Interviewer: The target is a peptidase from Phyllobacteriaceae: MTAFCVYVGSKDVRLLTDGLAIGRYPGAAVPPVTKVRRLRDFGAMTLRGAESMLEWFAERASSATTFEEAVLLVQRAVIERQKTDLSLAYQLVFCGWSALNGPQAYFVAGQAAGEKLPAGAMNPIAPLLTAPSLSQSEIFAFLHQSNDRERDFPGLMDKLVETDLTGTFGAFCEQTVISETGVRSEIVRRYGATRPLDRSYLVALGDDTALPTVFQRALARSA

The starting minibinder is: MKKYTATVEFYDLETDDLLEQFLLDVTLEEIQELFSKVGEPFAQIVKKPNGKKVLAIATVREV

A model of the two together, with the target as the first chain:
């Protein structure tokens, strides 16, 4: 599972990704992993979904020598995927430096993500996108109340990890910065082996007799 | 008043592909139920009505 944050600034675009990998079964441990693919010296991408799908998109864009060319190749790859009827949901983020327009980023959902995000559409990010979503007050604080947005940006991942009651994000925060001079990545946060859920408010309601309601509600929508 | 959301994702057991995702408003009681029945991480194999088994993962956030 991937948490990501994207900020399109005036001089660069910044991408945060977590490093926590979850096994196929409850309790399975896997090593922390990078969730970003670089595109030469001008771009990077990440994906919520299967790692094989991130690799698939990265390969489709690999022949691009400019960000504008990569945008076209990614768009063609999205169309190709829609035609194959793979019935796969994904959330792709694709960031880069345009020689014409400076820093840019796009978001694509492989299935509809609410009423306003149709499947397969290339949506410009302006200026901030997070997955999972931050609250409107958290977004406002970052965009309009920060004294130094570059310094404060990694803190958005801290908020996602801190408020993640399920422990599906963590391990580290990797920041990828894309500017006119190239692409660089750095681990800017390390999260502890556990960020314990405050179990004191959960223990009193234990019951192991049925499928959890959250999963039952999701199953009702799946049909 | 505190508010919570859950992102629920269904993954293909063989390919690890993300098949579906859902955003739900959830109560504290629903969160406590996830913890007590599944534990951490909130991940469980579930069977869809069509008989297909998937890996279901819930990510819960206070908003």
């Amino acid at each position: 599972m991937t948490a990501f944050c994207v900020y399109v600034g005036s001089k660069d675009v910044r991408l945060l990704t977590d490093g926590l990998a979850i096994g196929r079964y409850p309790g399975a441990a896997v090593p922390p992993v990078t969730k970003v693919r670089r595109l030469r010296d001008f771009g990077a991408m990440t994906l919520r979904g299967a790692e094989s799908m991130l690799e698939w998109f990265a390969e489709r864009a690999s022949s691009a020598t400019t960000f504008e060319e990569a945008v076209l190749l990614v768009q063609r790859a999205v169309i190709e995927r829609q035609k194959t009827d793979l019935s796969l949901a994904y959330q792709l983020v694709f960031c880069g430096w345009s020689a014409l327009n400076g820093p840019q980023a796009y978001f694509v959902a492989g299935q509809a993500a609410g009423e306003k995000l149709p499947a397969g559409a290339m949506n410009p990010i302006a200026p901030l996108l997070t997955a999972p979503s931050l609250s409107q007050s958290e977004i406002f604080a970052f965009l309009h109340q920060s004294n130094d947005r570059e310094r404060d940006f990694p803190g958005l991942m801290d908020k996602l990890v801190e408020t993640d009651l399920t422990g599906t994000f963590g391990a580290f925060c990797e920041q990828t910065v894309i500017s006119e001079t190239g692409v660089r990545s750095e681990i800017v946060r390390r999260y502890g082996a556990t960020r314990p859920l405050d179990r004191s408010y959960l223990v009193a309601l234990g019951d192991d007799t049925a499928l959890p309601t959250v999963f039952q509600r999701a199953l009702a929508r799946s049909a | 008043m505190k508010k919570y959301t859950a992102t629920v994702e269904f993954y293909d057991l063989e390919t690890d592909d993300l098949l579906e995702q859902f955003l739900l408003d959830v109560t504290l009681e629903e969160i406590q139920e996830l913890f007590s029945k599944v534990g951490e991480p909130f991940a469980q194999i579930v069977k869809k009505p069509n008989g297909k088994k998937v890996l279901a993962i819930a990510t819960v956030r206070e908003v």

Designer: All structures and binding changes here are computed predictions, not laboratory measurements.

Interviewer: The first step is Glu20→Asn. This binder glutamate, in strand 2, touches and hydrogen-bonds to the target's Ser222. What happens?

Designer: Predicted affinity decreases, and the variant cannot be placed reliably on the target. Asparagine may be too short to reach the serine.

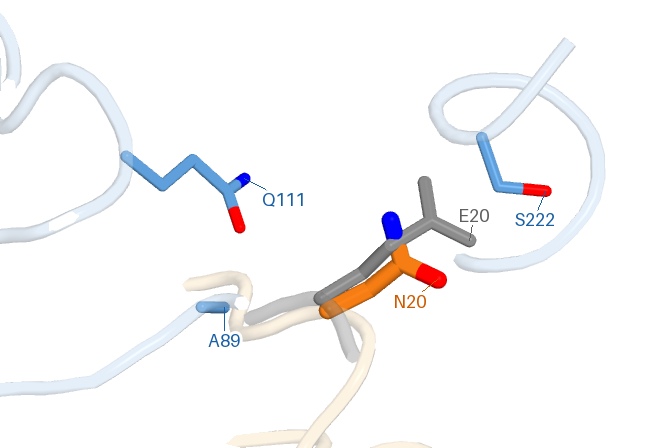
Glu20→Asn near the target's Ala89, Gln111 and Ser222, with the old side chain gray, the new one orange and target residues blue. Here and below, any dashes link polar atoms that lie close in one sampled model; some don't hold up in repeat predictions, and the text doesn't count them.

Interviewer: What about Gln32→Glu, at a helix position with no consistent target contact?

Designer: It comes out behind in the prediction, with an uncertain binding position. The edit adds negative charge, but the contacts offer no explanation.

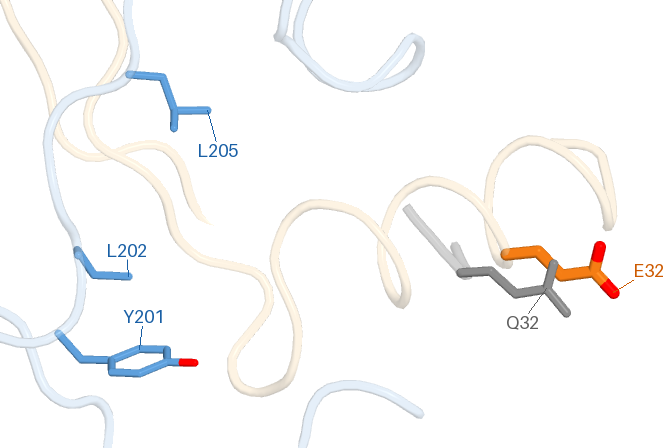
Gln32→Glu beside the target's Tyr201, Leu202 and Leu205.

Interviewer: The binder's loop residue Asp16 lies against the target's Arg24 in a salt bridge. How does Asp16→Glu fare?

Designer: It is a predicted loss, and the modelled complex is unreliable. The charge is the same, so perhaps the extra length suits this loop poorly.

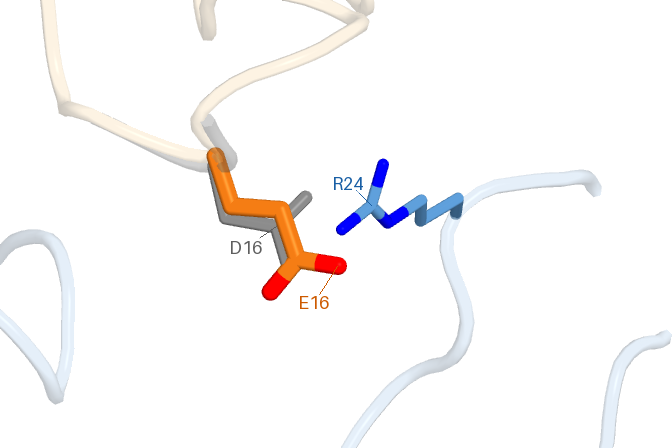
Asp16→Glu near the target's Arg24, with the variant overlaid on the earlier design's pose.

Interviewer: Leu23 in the binder's strand 2 makes a backbone hydrogen bond to the target's Arg221. And Leu23→Glu?

Designer: Predicted affinity increases, so this becomes the baseline. The backbone bond stays, and the glutamate adds no contact itself. Elsewhere, the binder's Thr7, Phe35 and Ser36 meet the target's Met1, Thr166 and Leu205, respectively. A polar side chain may suit a position where leucine had no hydrophobic partner on the target.

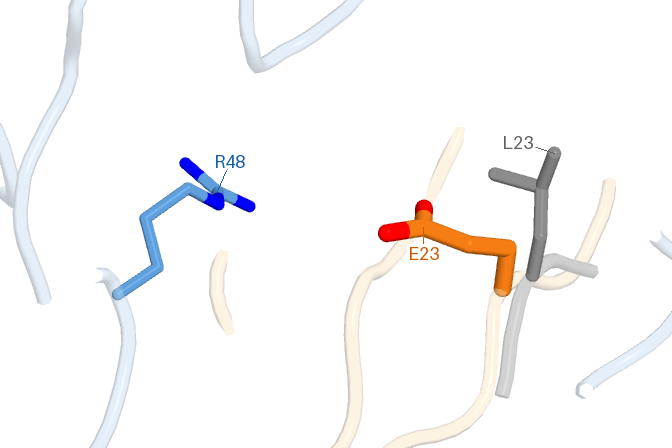
Leu23→Glu with the target's Arg48.

Interviewer: Next is Val60→Ile in strand 4. The valine touches the target's Leu165 and Thr166 and hydrogen-bonds to both through its backbone.

Designer: That is a large predicted loss. Isoleucine keeps those contacts, but the binder's Gln32 and Phe35 lose the target's Tyr201 and Leu197. Possibly even one extra carbon here changes how the binder sits.

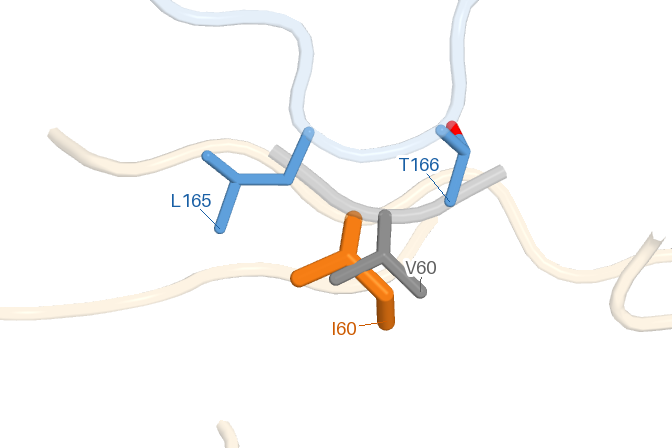
Val60→Ile against the target's Leu165 and Thr166.

Interviewer: Take Tyr4→Met, Thr7→Glu and Glu20→Gln together. The old residues touch the target's Leu165, Met1 and Ser222, respectively.

Designer: The variant comes out far behind in the prediction, with no dependable placement. Losing the aromatic ring or adding charge beside the target's Met1 could matter, but the three edits cannot be separated.

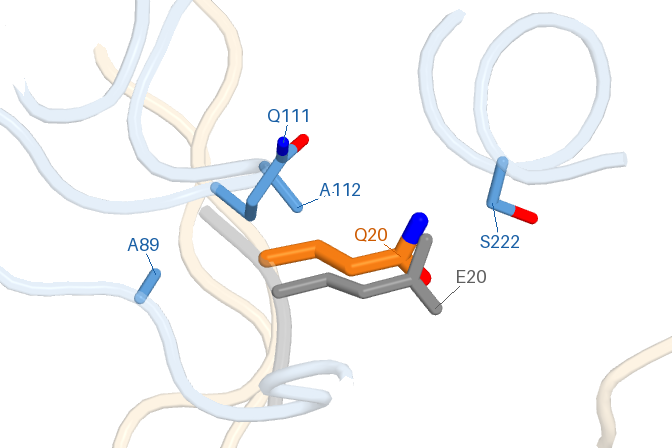
Glu20→Gln near the target's Ala89, Gln111, Ala112 and Ser222.

Interviewer: The binder's loop residue Asp17 rests against the target's Leu88. What does Asp17→Phe do?

Designer: Predicted affinity is lower. The ring keeps that contact and reaches the target's Ala50 and Met53, but the binder's Thr7 and Phe35 lose contacts gained earlier. Accommodating the ring may cost more across the interface than it earns locally.

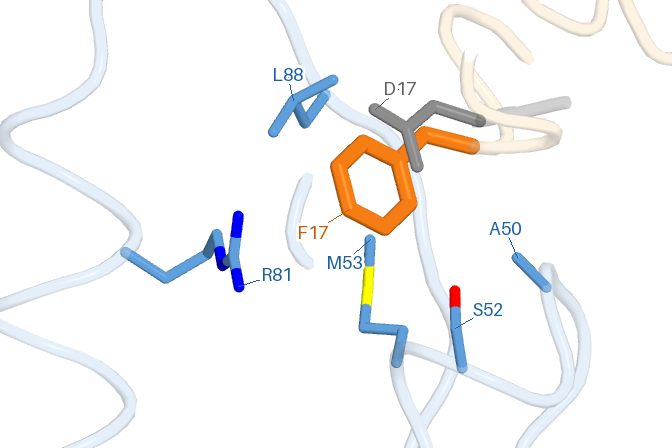
Asp17→Phe among the target's Ala50, Ser52, Met53, Arg81 and Leu88.

Interviewer: And Leu19→Phe in strand 2, where the binder's backbone hydrogen-bonds to the target's Gln111?

Designer: It is computed to be strongly unfavorable, and the binder's position becomes uncertain. A rigid, bulkier side chain might disturb this stretch of backbone, though no reliable contacts confirm that.

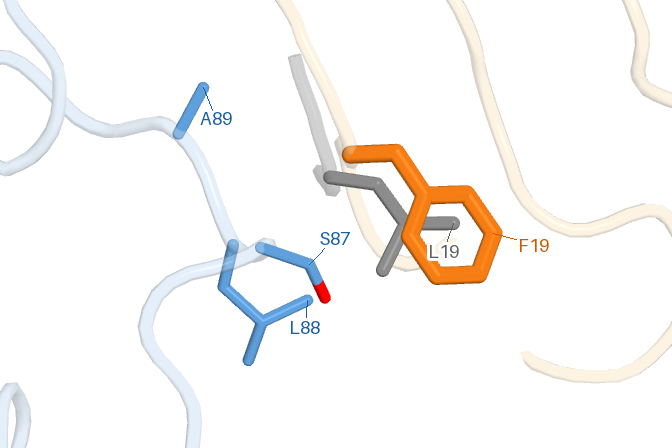
Leu19→Phe near the target's Ser87, Leu88 and Ala89.

Interviewer: Gln32→Glu returns, now on the baseline carrying Glu23, where the glutamine touches the target's Tyr201.

Designer: Predicted affinity is about the same, and the baseline stays. Glutamate keeps that contact and adds the target's Leu202, presumably fitting because its shape resembles glutamine's. An edit's predicted effect can depend on the rest of the binder.

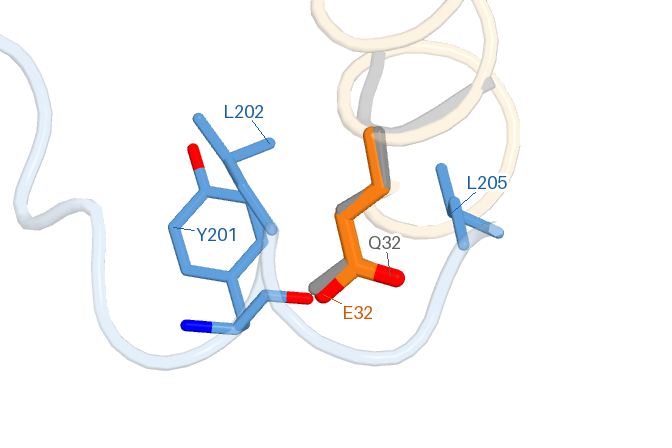
Gln32→Glu with the target's Tyr201, Leu202 and Leu205.

Interviewer: Now Glu20→Gln, Val46→Leu and Thr59→Ser. Glu20 hydrogen-bonds to the target's Ser222, and Val46 in strand 3 touches its Leu211 and Leu219. Thr59 in strand 4 contacts its Met1, Thr168 and Phe169, hydrogen-bonding to Thr168.

Designer: Together they give a predicted gain, and all three enter the baseline. Leu46 additionally reaches the target's Phe215, plausibly filling that hydrophobic patch better. Ser59 keeps its hydrogen bond but loses the target's Phe169. Gln20 still touches the target's Ser222 without a hydrogen bond, so that bond looks dispensable here. No single edit can be credited.

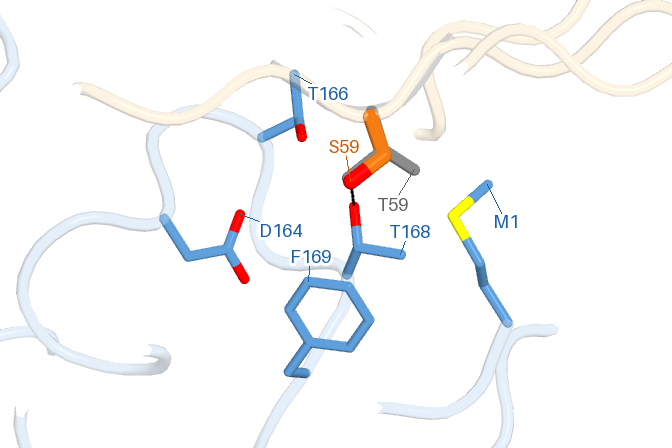
Thr59→Ser among the target's Met1, Asp164, Thr166, Thr168 and Phe169.

Interviewer: What about the loop edits Asp12→Asn, Leu18→Val and Glu40→Tyr? Asp12's backbone bonds to the target's Arg24. Leu18 touches the target's Gly49 and Ala89, pairing backbones with the latter, and Glu40 forms a salt bridge with its Arg199.

Designer: This set comes out ahead in the prediction and is carried forward. Asn12 and Val18 keep their predecessors' contacts, while Tyr40 trades the salt bridge for contact with the target's Gly167 and Thr194. The target's Arg24 gains a bond to the binder's Thr15 backbone and loses its salt bridge with the binder's Asp16. The new packing and backbone bonding may outweigh the charge pairs, though each edit's share is unknown.

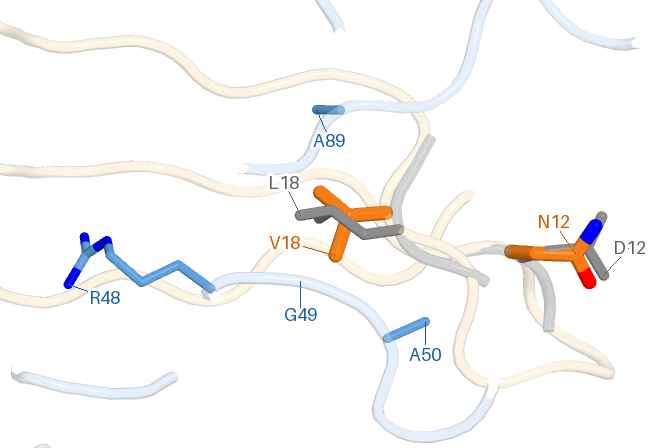
Leu18→Val and Asp12→Asn, with the target's Arg48, Gly49, Ala50 and Ala89.

Interviewer: Lys47, in the binder's strand 3, only grazes the target's Leu219. How does Lys47→Glu do?

Designer: It is computed to be favorable and joins the baseline. Glutamate is just as peripheral, so the contacts do not explain this. The charge reversal might act at longer range or within the binder.

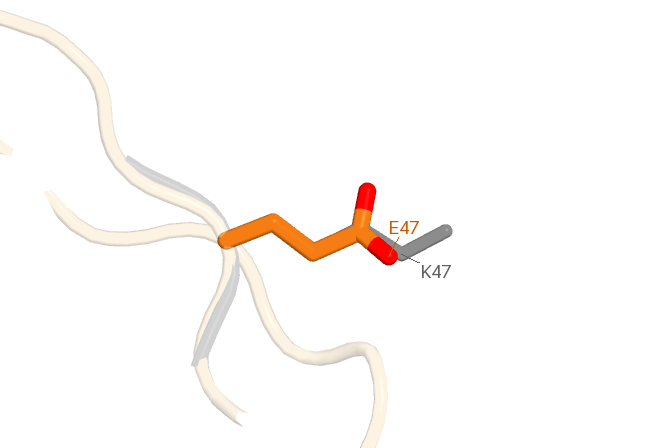
Lys47→Glu, with no target residue close enough to be drawn.

Interviewer: Consider Phe10→Tyr, Phe22→Tyr and Glu47→Gly. Both phenylalanines, in strands 1 and 2, contact the target's Ala218 and Ser222. Phe10 also meets its Leu219 and Phe22 its Arg221, while Glu47 skims that same leucine.

Designer: Predicted affinity decreases sharply. Tyr10 and Tyr22 hydrogen-bond to the target's backbone at Phe215 and Ser222, respectively, and Gly47 has no lasting contact. The binder's Asn12 and Leu13 lose their bonds to the target's Arg24. The hydroxyls may displace the rings, or glycine may loosen its strand. This step cannot tell which.

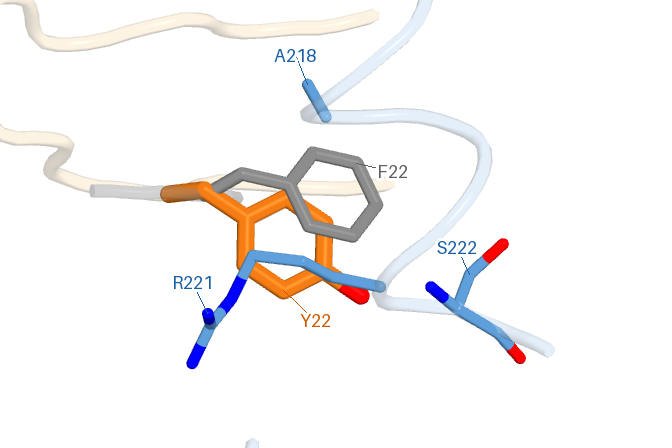
Phe22→Tyr against the target's Ala218, Arg221 and Ser222.

Interviewer: Then Glu9→Leu, Val38→Ala and Glu62→Tyr. Glu9 in strand 1 touches the target's Met1, Val38 in the helix touches its Pro212, and Glu62 in strand 4 pairs backbones with its Thr163.

Designer: The combination comes out behind in the prediction. Leu9 keeps its contact, and Tyr62 keeps the pairing while settling against the target's Thr163 and Leu165. Ala38 no longer reaches the proline, and the binder's Gln21 loses its bond to the target's Gln91. Those losses might outweigh the added packing, but no edit is isolated.

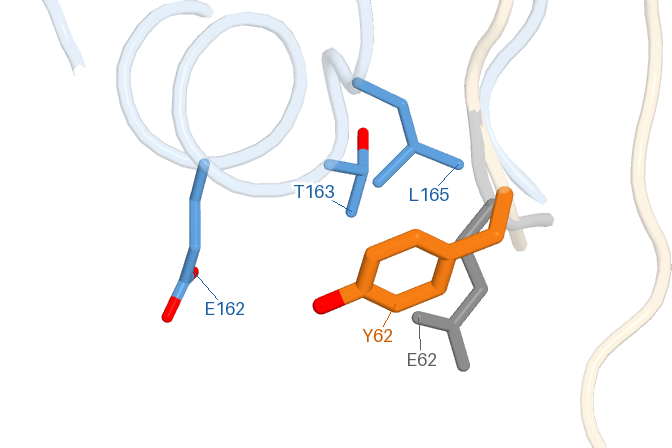
Glu62→Tyr beside the target's Glu162, Thr163 and Leu165.

Interviewer: Strand 3 takes Ala43→Trp, Gln44→Leu and Glu47→Ile. Gln44 lies against the target's Phe215, while Ala43 and Glu47 just brush its Arg24 and Leu219.

Designer: Predicted affinity is much lower, and the binder shifts on the target. Trp43 presses against the target's Ile22 and Arg24, Leu44 stays on its Phe215, and Ile47 skims its Val203 and Leu205. The binder's Asn12 and Thr15 lose their bonds to that arginine. Crowding by tryptophan is plausible, though the other edits could contribute.

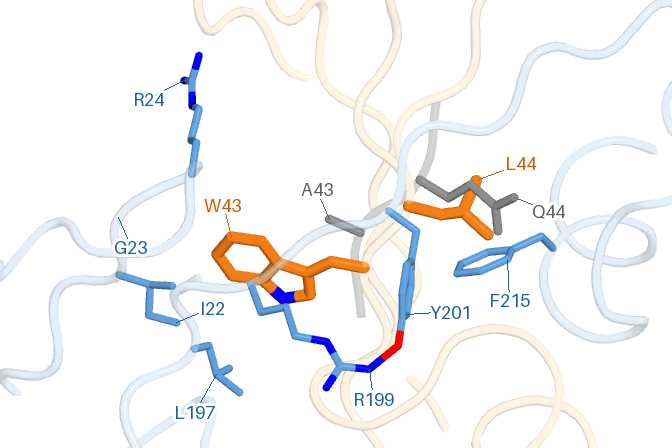
Gln44→Leu and Ala43→Trp, with target residues including Ile22, Arg24 and Phe215.

Interviewer: Leu24 in the binder's strand 2 lies along the target's Arg217 and Arg221. What of Leu24→Gln?

Designer: Predicted affinity is essentially unchanged, so leucine stays. Glutamine keeps the target's Arg217, loses its Arg221 and hydrogen-bonds to its Val214 backbone. The new bond may simply offset the lost packing.

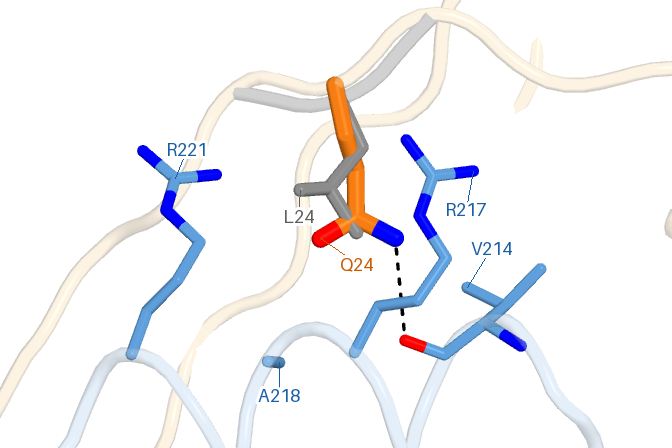
Leu24→Gln among the target's Val214, Arg217, Ala218 and Arg221.

Interviewer: And Ala6→Ser, Ser36→Thr and Ala58→Pro? Ala6 in strand 1 grazes the target's Val214. Ser36 in the helix touches the target's Leu205 and bonds to its Val203 backbone, and Ala58 in strand 4 meets its Phe215.

Designer: The prediction is about level, and the baseline stands. Each new residue keeps the old contacts, perhaps because all remain compact. The binder's Val38 loses the target's Pro212, and its Ser59 loses the bond to the target's Thr168, so neither interaction seems decisive here.

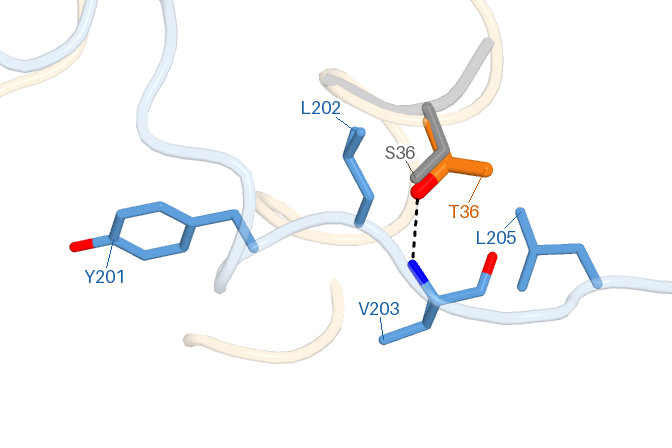
Ser36→Thr near the target's Tyr201, Leu202, Val203 and Leu205.

Interviewer: Ala56, in the binder's strand 4, also touches the target's Phe215. What does Ala56→Leu bring?

Designer: A large predicted loss. Leucine still meets that ring, but the binder's Phe10 loses the target's Ser222, and its Asn12 and Thr15 lose the target's Arg24. There is probably too little room, so the added bulk pushes other contacts apart.

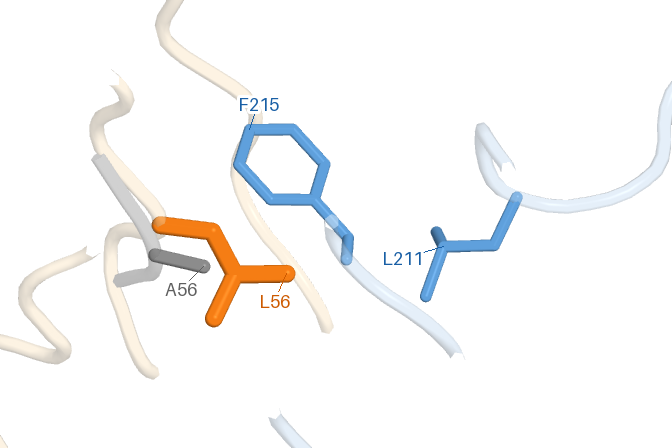
Ala56→Leu beside the target's Leu211 and Phe215.

Interviewer: Which design is best overall?

Designer: The baseline carrying Asp12→Asn, Leu18→Val, Glu20→Gln, Leu23→Glu, Glu40→Tyr, Val46→Leu, Lys47→Glu and Thr59→Ser. Its predicted affinity is far higher than the start's, and its interface is modelled with confidence: MKKYTATVEFYNLETDDVLQQFELDVTLEEIQELFSKVGYPFAQILEKPNGKKVLAIASVREV

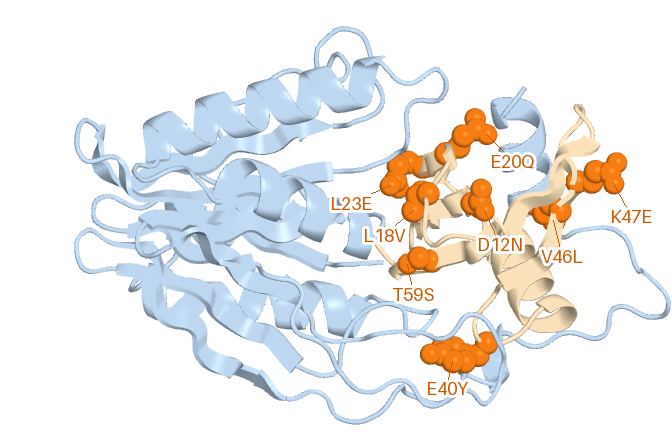
The final complex, with the target pale blue, the binder pale orange and side chains that differ from the start as orange spheres.

Interviewer: So what does this target want from a binder?

Designer: The predictions favor a closely fitted, mostly hydrophobic face around the target's Pro212, Phe215, Ala218 and Leu219. The binder supplies Val8, Phe10, Phe22, Leu34 and Leu46, with small Ala56 against the target's ring. The binder's Phe35 and Phe42 cover a second patch around the target's Thr166 and Leu197.

Backbone hydrogen bonds surround these patches. The binder's Asn12, Leu13 and Thr15 engage the target's Arg24, its Val18 pairs with the target's Ala89, and its Val60 and Glu62 pair with the target's Leu165 and Thr163. At the binder's margins, the predictions favor glutamate at 23 and 47, and tolerate leucine or glutamine at 24.

They disfavor enlarging the binder's Asp16, Asp17, Leu19, Ala56 or Val60, and shortening position 20 to asparagine. Tyrosines at 10 and 22 and tryptophan at 43 are also suspect, though seen only in combinations. Above all, they argue against gaining a local contact at the expense of the fit elsewhere.